The target is an archaeal class I SAM-dependent methyltransferase, or possibly one domain of it.

Target sequence: MFREKMHHGMMRERAYNLKEIVDFLGINKDWDVADLGAGDGYFSKEFLKYARSVTAIDIDIDCCSDELKEMGIKTIKADLCKYSEGKYHLLFMANVYHGLRRSCRESILNNMAKMSLKYIAILDFNEKRLFGPPFRVKKEEVIDDFLSVGFKVVKIKDLEFHYLILFEKS

Starting design, a 65-residue minibinder: MTAQEEKNRLQDLIEEAVERGDEEAFLRLLRELQEAARRDGYSEEAIEMSRDYYMMLWEERRAAQ

This is the structural model for those sequences.
């Protein structure tokens, strides 16, 4: 039984400083932001404080969509392997890419490339595993993946158990 | 076997012990993971986060029964 989103959520206050992530990504009032694999909207809620708009996209968003909509977050129930609608200044994906890469690498890369006007940000587990999912994708593999669909690395932030990579459309 | 491969193996064994309810194995393997992490230079704070994670996983699995 994988409960990656739930287990991550229980540790997420200890793993992240949300303001530092917002500042690192440069989220601002000129940006429409998509939170891909948003879950209960943990990042979406913070991003809404700074962005022009936030759209939370998740295949299992039913549990939380009413709450998110009341806060002003747009919600879309979609399978990201098959979904490429909309245009956003920033696509953000936290703790989801390792799973989607395993199941639909080519599709997810193409779909994200279509939806991004400028930026993609990937936050995922690094190889310093002391907790969390057993299956992971190396930072270098993520970089190679997005280079292959027309992006380049702008900057990287290494956290104790995660990496955060900001890509820009070439 | 690299230090990270050994820790990954320990983590897999811990998750198996959680699933089957083997508390003695769970606690022993968790101690082994903590010691391996210290040898590999992890901070005590990181080791505490790891311990808390697996304790929560244990408690959640027991509550689900």
């Amino acid at each position: 039984m994988f409960r990656e989103k739930m287990h991550h959520g229980m540790m997420r206050e200890r793993a992240y400083n949300l303001k530092e992530i917002v500042d690192f990504l440069g989220i601002n009032k000129d940006w429409d932001v998509a939170d891909l694999g948003a879950g209960d909207g943990y990042f979406s809620k913070e991003f809404l404080k700074y962005a022009r708009s936030v759209t939370a996209i998740d295949i299992d968003i039913d549990c939380c969509s009413d709450e998110l909509k009341e806060m002003g977050i747009k919600t879309i129930k979609a399978d990201l392997c098959k979904y490429s609608e909309g245009k956003y200044h920033l696509l953000f994906m936290a703790n989801v890419y390792h799973g989607l890469r395993r199941s639909c690498r080519e599709s997810i890369l193409n779909n994200m490339a279509k939806m991004s006007l400028k930026y993609i940000a990937i936050l995922d587990f690094n190889e310093k595993r002391l907790f969390g999912p057993p299956f992971r994708v190396k930072k270098e593999e993520v970089i190679d993946d997005f280079l292959s669909v027309g992006f380049k690395v702008v900057k990287i932030k290494d956290l104790e158990f995660h990496y955060l990579i900001l890509f820009e459309k070439s | 076997m690299t230090a990270q491969e050994e820790k990954n193996r320990l983590q897999d064994l811990i998750e198996e012990a959680v699933e089957r309810g083997d508390e003695e194995a769970f606690l022993r393997l968790l101690r082994e993971l903590q010691e391996a992490a210290r040898r590999d230079g992890y901070s005590e704070e990181a080791i505490e986060m790891s311990r808390d994670y697996y304790m929560m996983l244990w408690e959640e699995r027991r509550a689900a029964q």

The site comprised the target's N-terminal region, including helical Met11 and Arg14, a loop running from Glu127 to Gly132, and another loop bearing Glu160 and Phe161. All structures and binding outcomes here are computer predictions, not measurements. Each variant was made from, and compared with, the template, meaning the best design up to that point.

The A46L variant was predicted to perform worse than the template. Ala46, in the binder's third helix, had rested against the target's Phe161. The variant could not be placed reliably on the target, but leucine may have been too bulky for that spot.

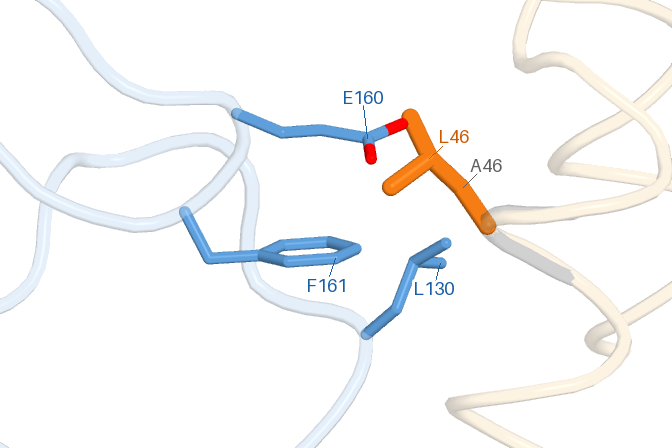
A46L overlaid on the template's pose near target Leu130, Glu160 and Phe161, with the old side chain gray, the new one orange and target residues blue. Throughout, dashed lines are the polar contacts of just the one model drawn; the text goes by what most predictions agree on, which may be fewer bonds.

M56Q brought no real change in predicted binding. Met56, in helix 3, had no consistent target contact to lose, and the position of the more polar glutamine was uncertain.

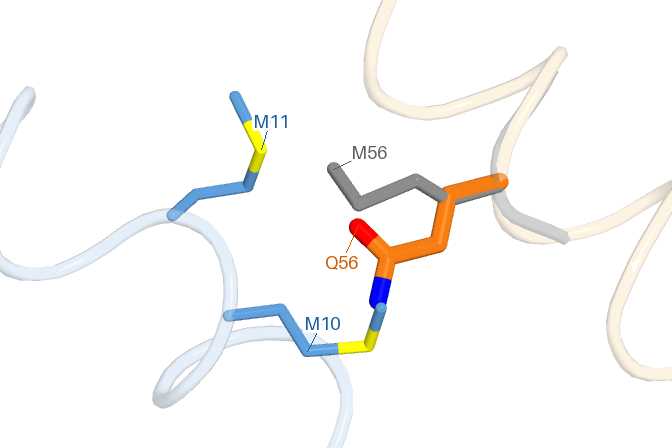
M56Q overlaid on the template's pose near target Met10 and Met11.

For modelled binding, E48Y was neutral. Glu48 in helix 3 had only grazed the target's Arg14, so its charge probably contributed little. No dependable pose emerged for the tyrosine variant.

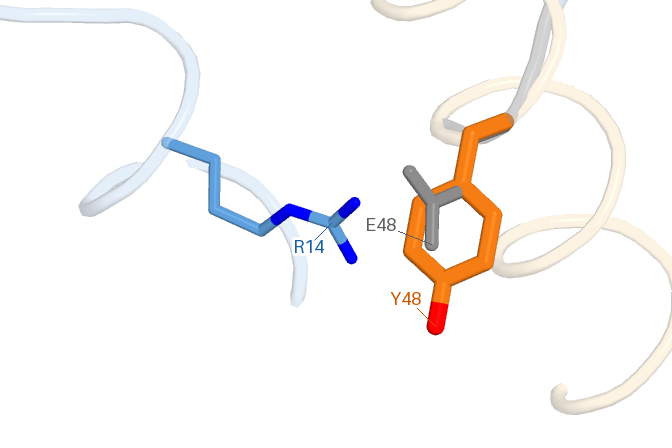
E48Y overlaid on the template's pose near target Arg14.

With A37G, predicted binding held steady. Ala37 in helix 2 had touched the target's Leu130. Its methyl group seemed dispensable, although the glycine variant's placement was uncertain.

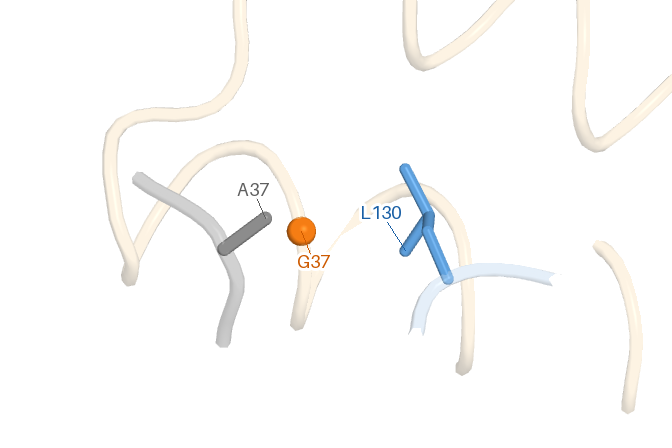
A37G beside target Leu130.

The L33R+A37G variant fared worse than the template in the predictions and gave no reliable pose. Both helix 2 residues had lain against the target's Leu130. Since A37G alone was neutral, the arginine was the likelier cause, perhaps because it put a charge beside a hydrophobic side chain.

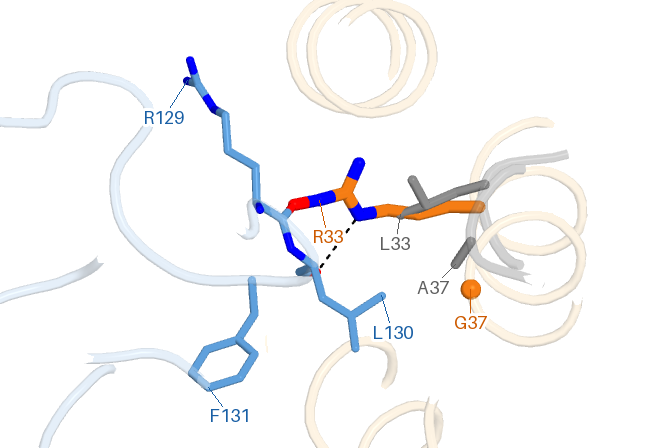
L33R+A37G near target Arg129, Leu130 and Phe131.

L33F left predicted binding about the same. Phenylalanine took over leucine's contact with the target's Leu130, while binder Ala37 lost its own and Glu60 reached the target's Arg3. Position 33 apparently accepted a larger side chain that stayed hydrophobic.

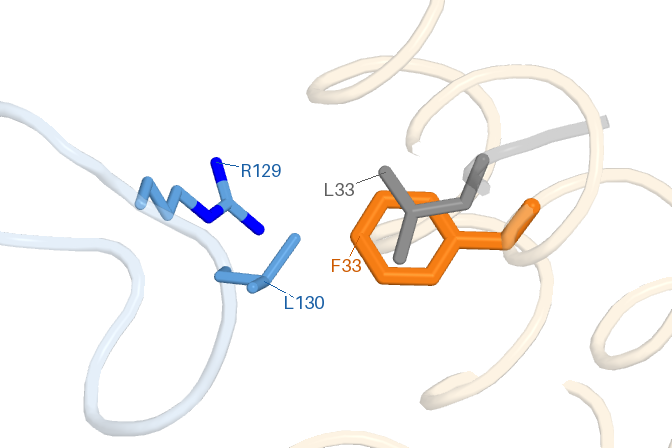
L33F near target Arg129 and Leu130.

E48D+S50A was predicted to be beneficial and became the template. In helix 3, Ser50 had touched the target's Leu130 and hydrogen-bonded to its backbone. Ala50 gave up that bond but nestled against both Leu130 and Phe131. Asp48, like the glutamate, only brushed Arg14, and binder Glu15 lost its salt bridge to Arg129. A small nonpolar group plausibly suited the hydrophobic patch, but neither change was tested alone.

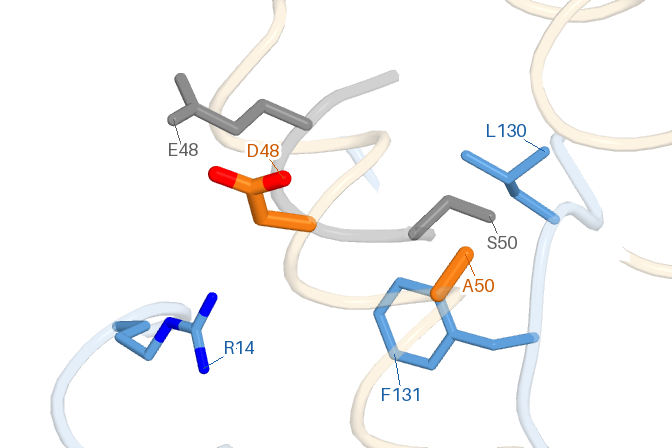
E48D+S50A near target Arg14, Leu130 and Phe131.

With Y53S, predicted binding deteriorated sharply. Tyr53 in helix 3 had lain against the target's Phe131 and Gly132. The variant had no trustworthy pose, but serine is presumably far too small to cover the surface that the ring did.

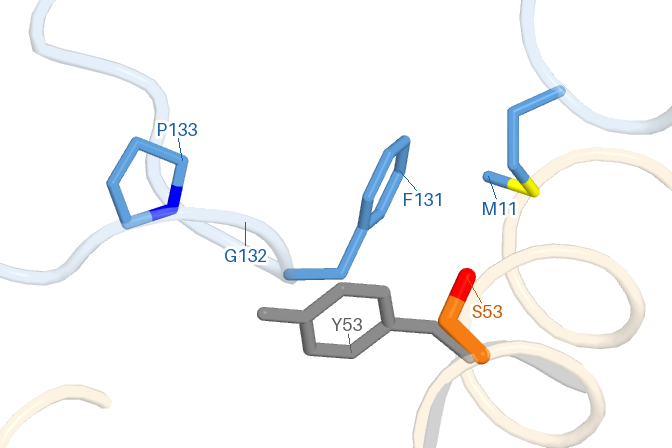
Y53S overlaid on the template's pose near target Met11, Phe131, Gly132 and Pro133.

The Q4K variant was computed to bind less well than the template. Gln4, in helix 1, had hydrogen-bonded to the backbone of the target's Arg129. Lysine instead formed a salt bridge with Glu127, and binder Met49 gained contact with Phe161. The backbone bond may have been worth more than an exposed charge pair.

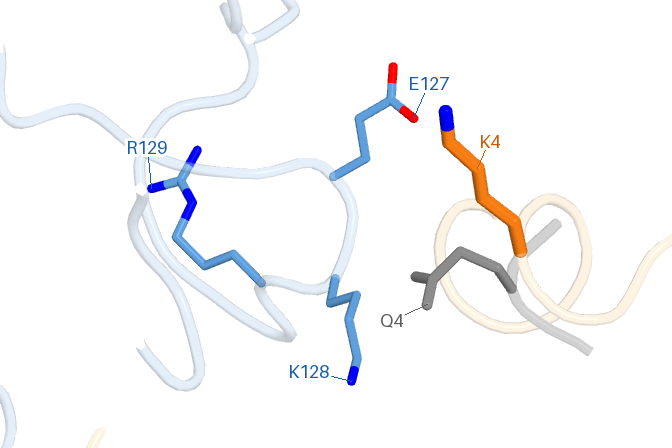
Q4K near target Glu127, Lys128 and Arg129.

E60I made no appreciable difference to predicted binding. Glu60, late in helix 3, had formed a salt bridge with the target's Arg3. Isoleucine merely skimmed Met6, while binder Tyr53 picked up Met11. The salt bridge thus appeared expendable.

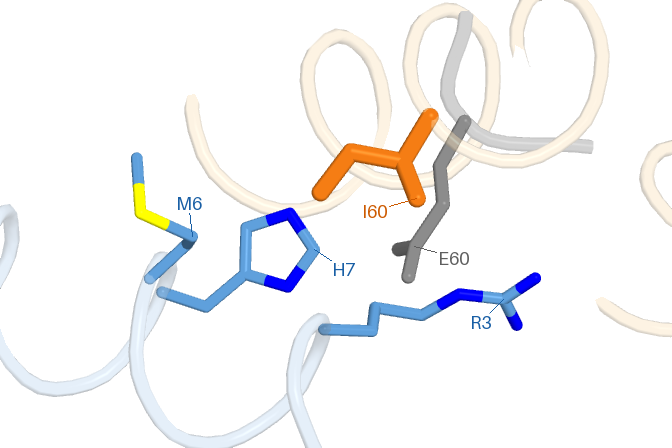
E60I near target Arg3, Met6 and His7.

M56F was neutral for modelled binding. In this template Met56 touched the target's Met6 and His7, whereas phenylalanine touched His7 and Met11. Binder Tyr53 also reached Met11, and the backbone of Glu45 hydrogen-bonded to Arg14. These additions brought no net benefit, for reasons the contacts did not reveal.

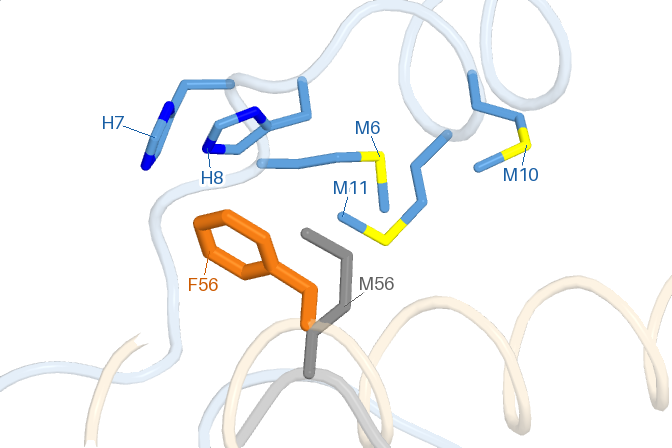
M56F near target Met6, His7, His8, Met10 and Met11.

With D12W+Y53W, predicted binding stayed level. Trp53 kept tyrosine's contacts with the target's Phe131 and Gly132 and added His7. In helix 1, Trp12 gave up aspartate's salt bridge to Arg129 and found no stable partner. Other contacts shifted, with binder Lys7 meeting Leu130 as Leu33 left it. A large aromatic seemed acceptable at position 53, though the two changes could have offset each other.

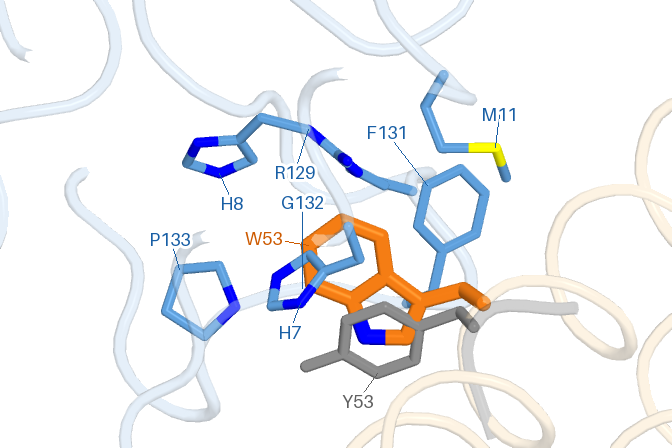
Y53W near target His7, His8, Met11, Arg129 and Phe131 to Pro133.

The Y42W+Y53N variant performed far worse than the template in the predictions and could not be positioned with confidence. Tyr42, in the loop before helix 3, had contacted the target's Lys128, Leu130 and Phe161, and Tyr53 had covered Phe131 and Gly132. Losing the ring at 53 could account for the drop, as with serine, so tryptophan's effect at 42 remained unknown.

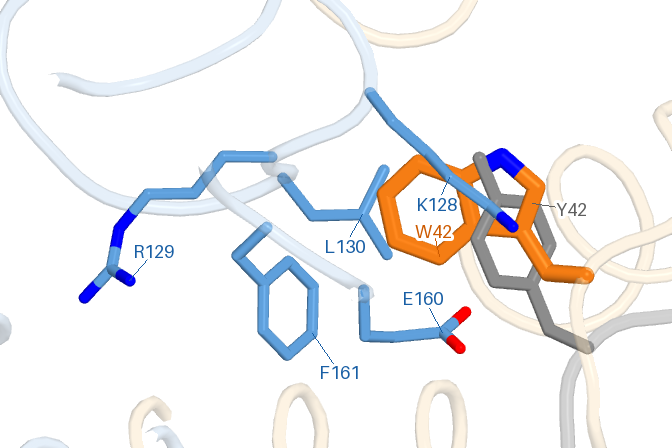
Y42W near target Lys128, Arg129, Leu130, Glu160 and Phe161.

D48Q+Y53L gave a much weaker predicted binder, again with an uncertain pose. Asp48 had scarcely reached the target's Arg14, which made the loss of Tyr53 from Phe131 and Gly132 the likelier cause. If so, hydrophobicity was not enough at 53, and a broad, flat ring mattered.

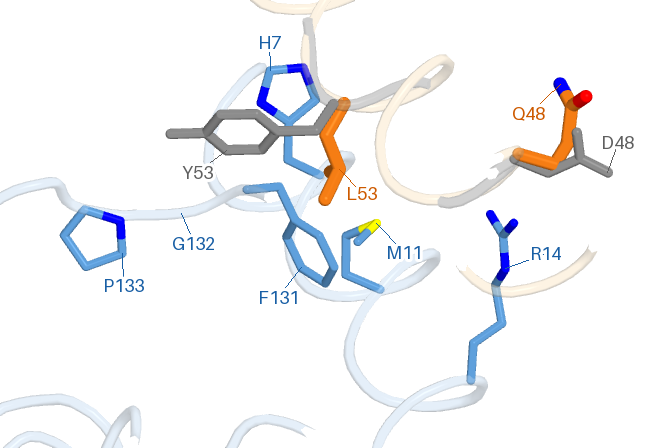
D48Q+Y53L overlaid on the template's pose near target His7, Met11, Arg14 and Phe131 to Pro133.

For predicted binding, Q11I was strongly beneficial, and it was carried forward. Gln11 in helix 1 had lain against the target's Arg129 and Leu130 and hydrogen-bonded to the backbone of Phe131. Isoleucine kept the packing without the bond. Binder Gln4, Lys7 and Ala46 gained packing against Arg129, Leu130 and Glu160, respectively, while Asp12's salt bridge, Leu33's contact with Leu130 and Tyr53's with Gly132 disappeared. A branched hydrocarbon probably matched Leu130 and the aliphatic stem of Arg129 better than an amide did.

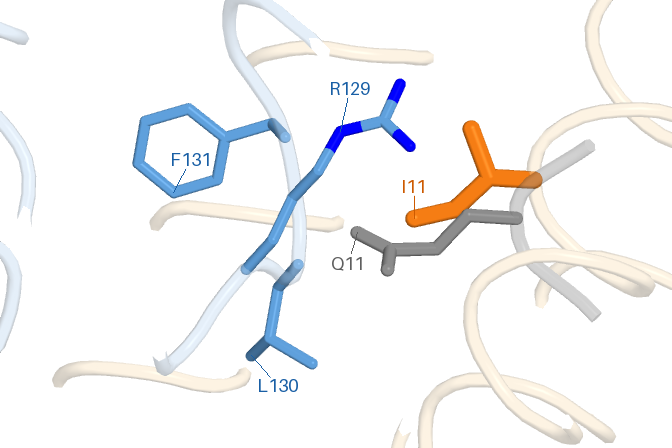
Q11I near target Arg129, Leu130 and Phe131.

With N8F, computed binding fell steeply. Asn8 in helix 1 had hydrogen-bonded to the target's Arg129, whereas phenylalanine leaned on Arg136. Binder Gln4 and Ile11 also lost their hold on Arg129, suggesting that the bulky ring disturbed the fit of the helix against this loop.

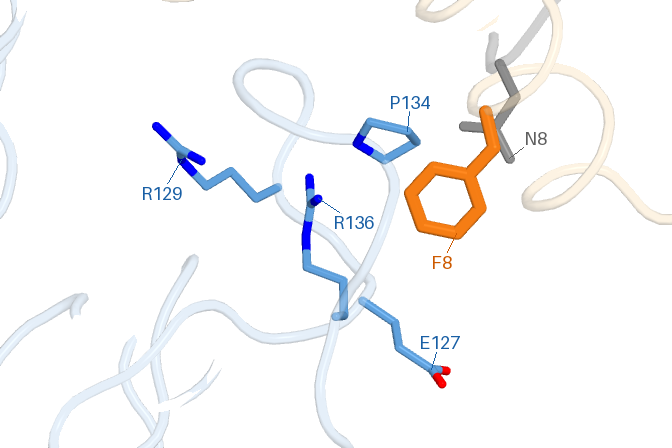
N8F near target Glu127, Arg129, Pro134 and Arg136.

The A46G variant was predicted to outperform the template and replaced it. Ala46 had pressed against the target's Glu160 and Phe161. Glycine touched them only lightly, and the backbone of binder Ser43 gained a hydrogen bond to Glu160. Removing the methyl group may have let the chains settle closer, which would also fit the earlier loss with leucine.

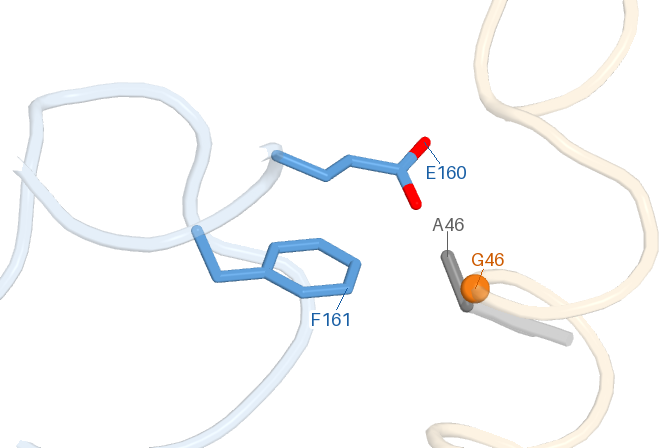
A46G near target Glu160 and Phe161.

A50V produced a poorer predicted binder. Valine kept alanine's contacts with the target's Leu130 and Phe131 and added Phe161, and binder Tyr42 reached Glu160, but Tyr54 lost its packing on Leu130. The branched side chain may have crowded a space that alanine already filled.

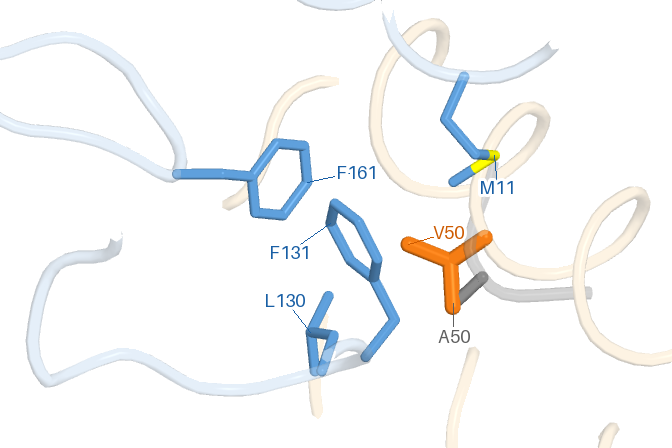
A50V near target Met11, Leu130, Phe131 and Phe161.

The best design overall carried Q11I+A46G+E48D+S50A. It was predicted to bind far better than the starting design, with a confidently modelled interface.

Final sequence: MTAQEEKNRLIDLIEEAVERGDEEAFLRLLRELQEAARRDGYSEEGIDMARDYYMMLWEERRAAQ

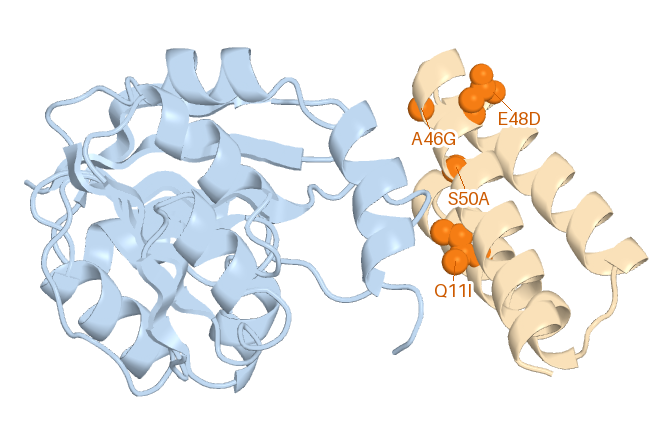
The final complex, with the target pale blue, the binder pale orange and side chains that differ from the start shown as orange spheres.

The predictions favored a binder that enclosed the target's Leu130 and Phe131 in closely fitted nonpolar groups. On the binder, that meant isoleucine at 11, a large aromatic at 53 and very small residues where helix 3 approached the target: glycine at 46 and probably alanine at 50. Tyr42, Met49 and Tyr54 completed this patch, though none was varied alone. Around it, the predictions favored keeping Gln4 and Asn8 for hydrogen bonding with the target's Arg129. Binder Ser43 bonded to Glu160 and Asp52 paired with Arg14, but their importance went untested.

Binder positions 48, 56 and 60 tolerated single substitutions without predicted gain, as did position 37. The changes to avoid were added bulk at 8, 46 or 50, lysine at 4, and probably a positive charge at 33 or any non-aromatic residue at 53.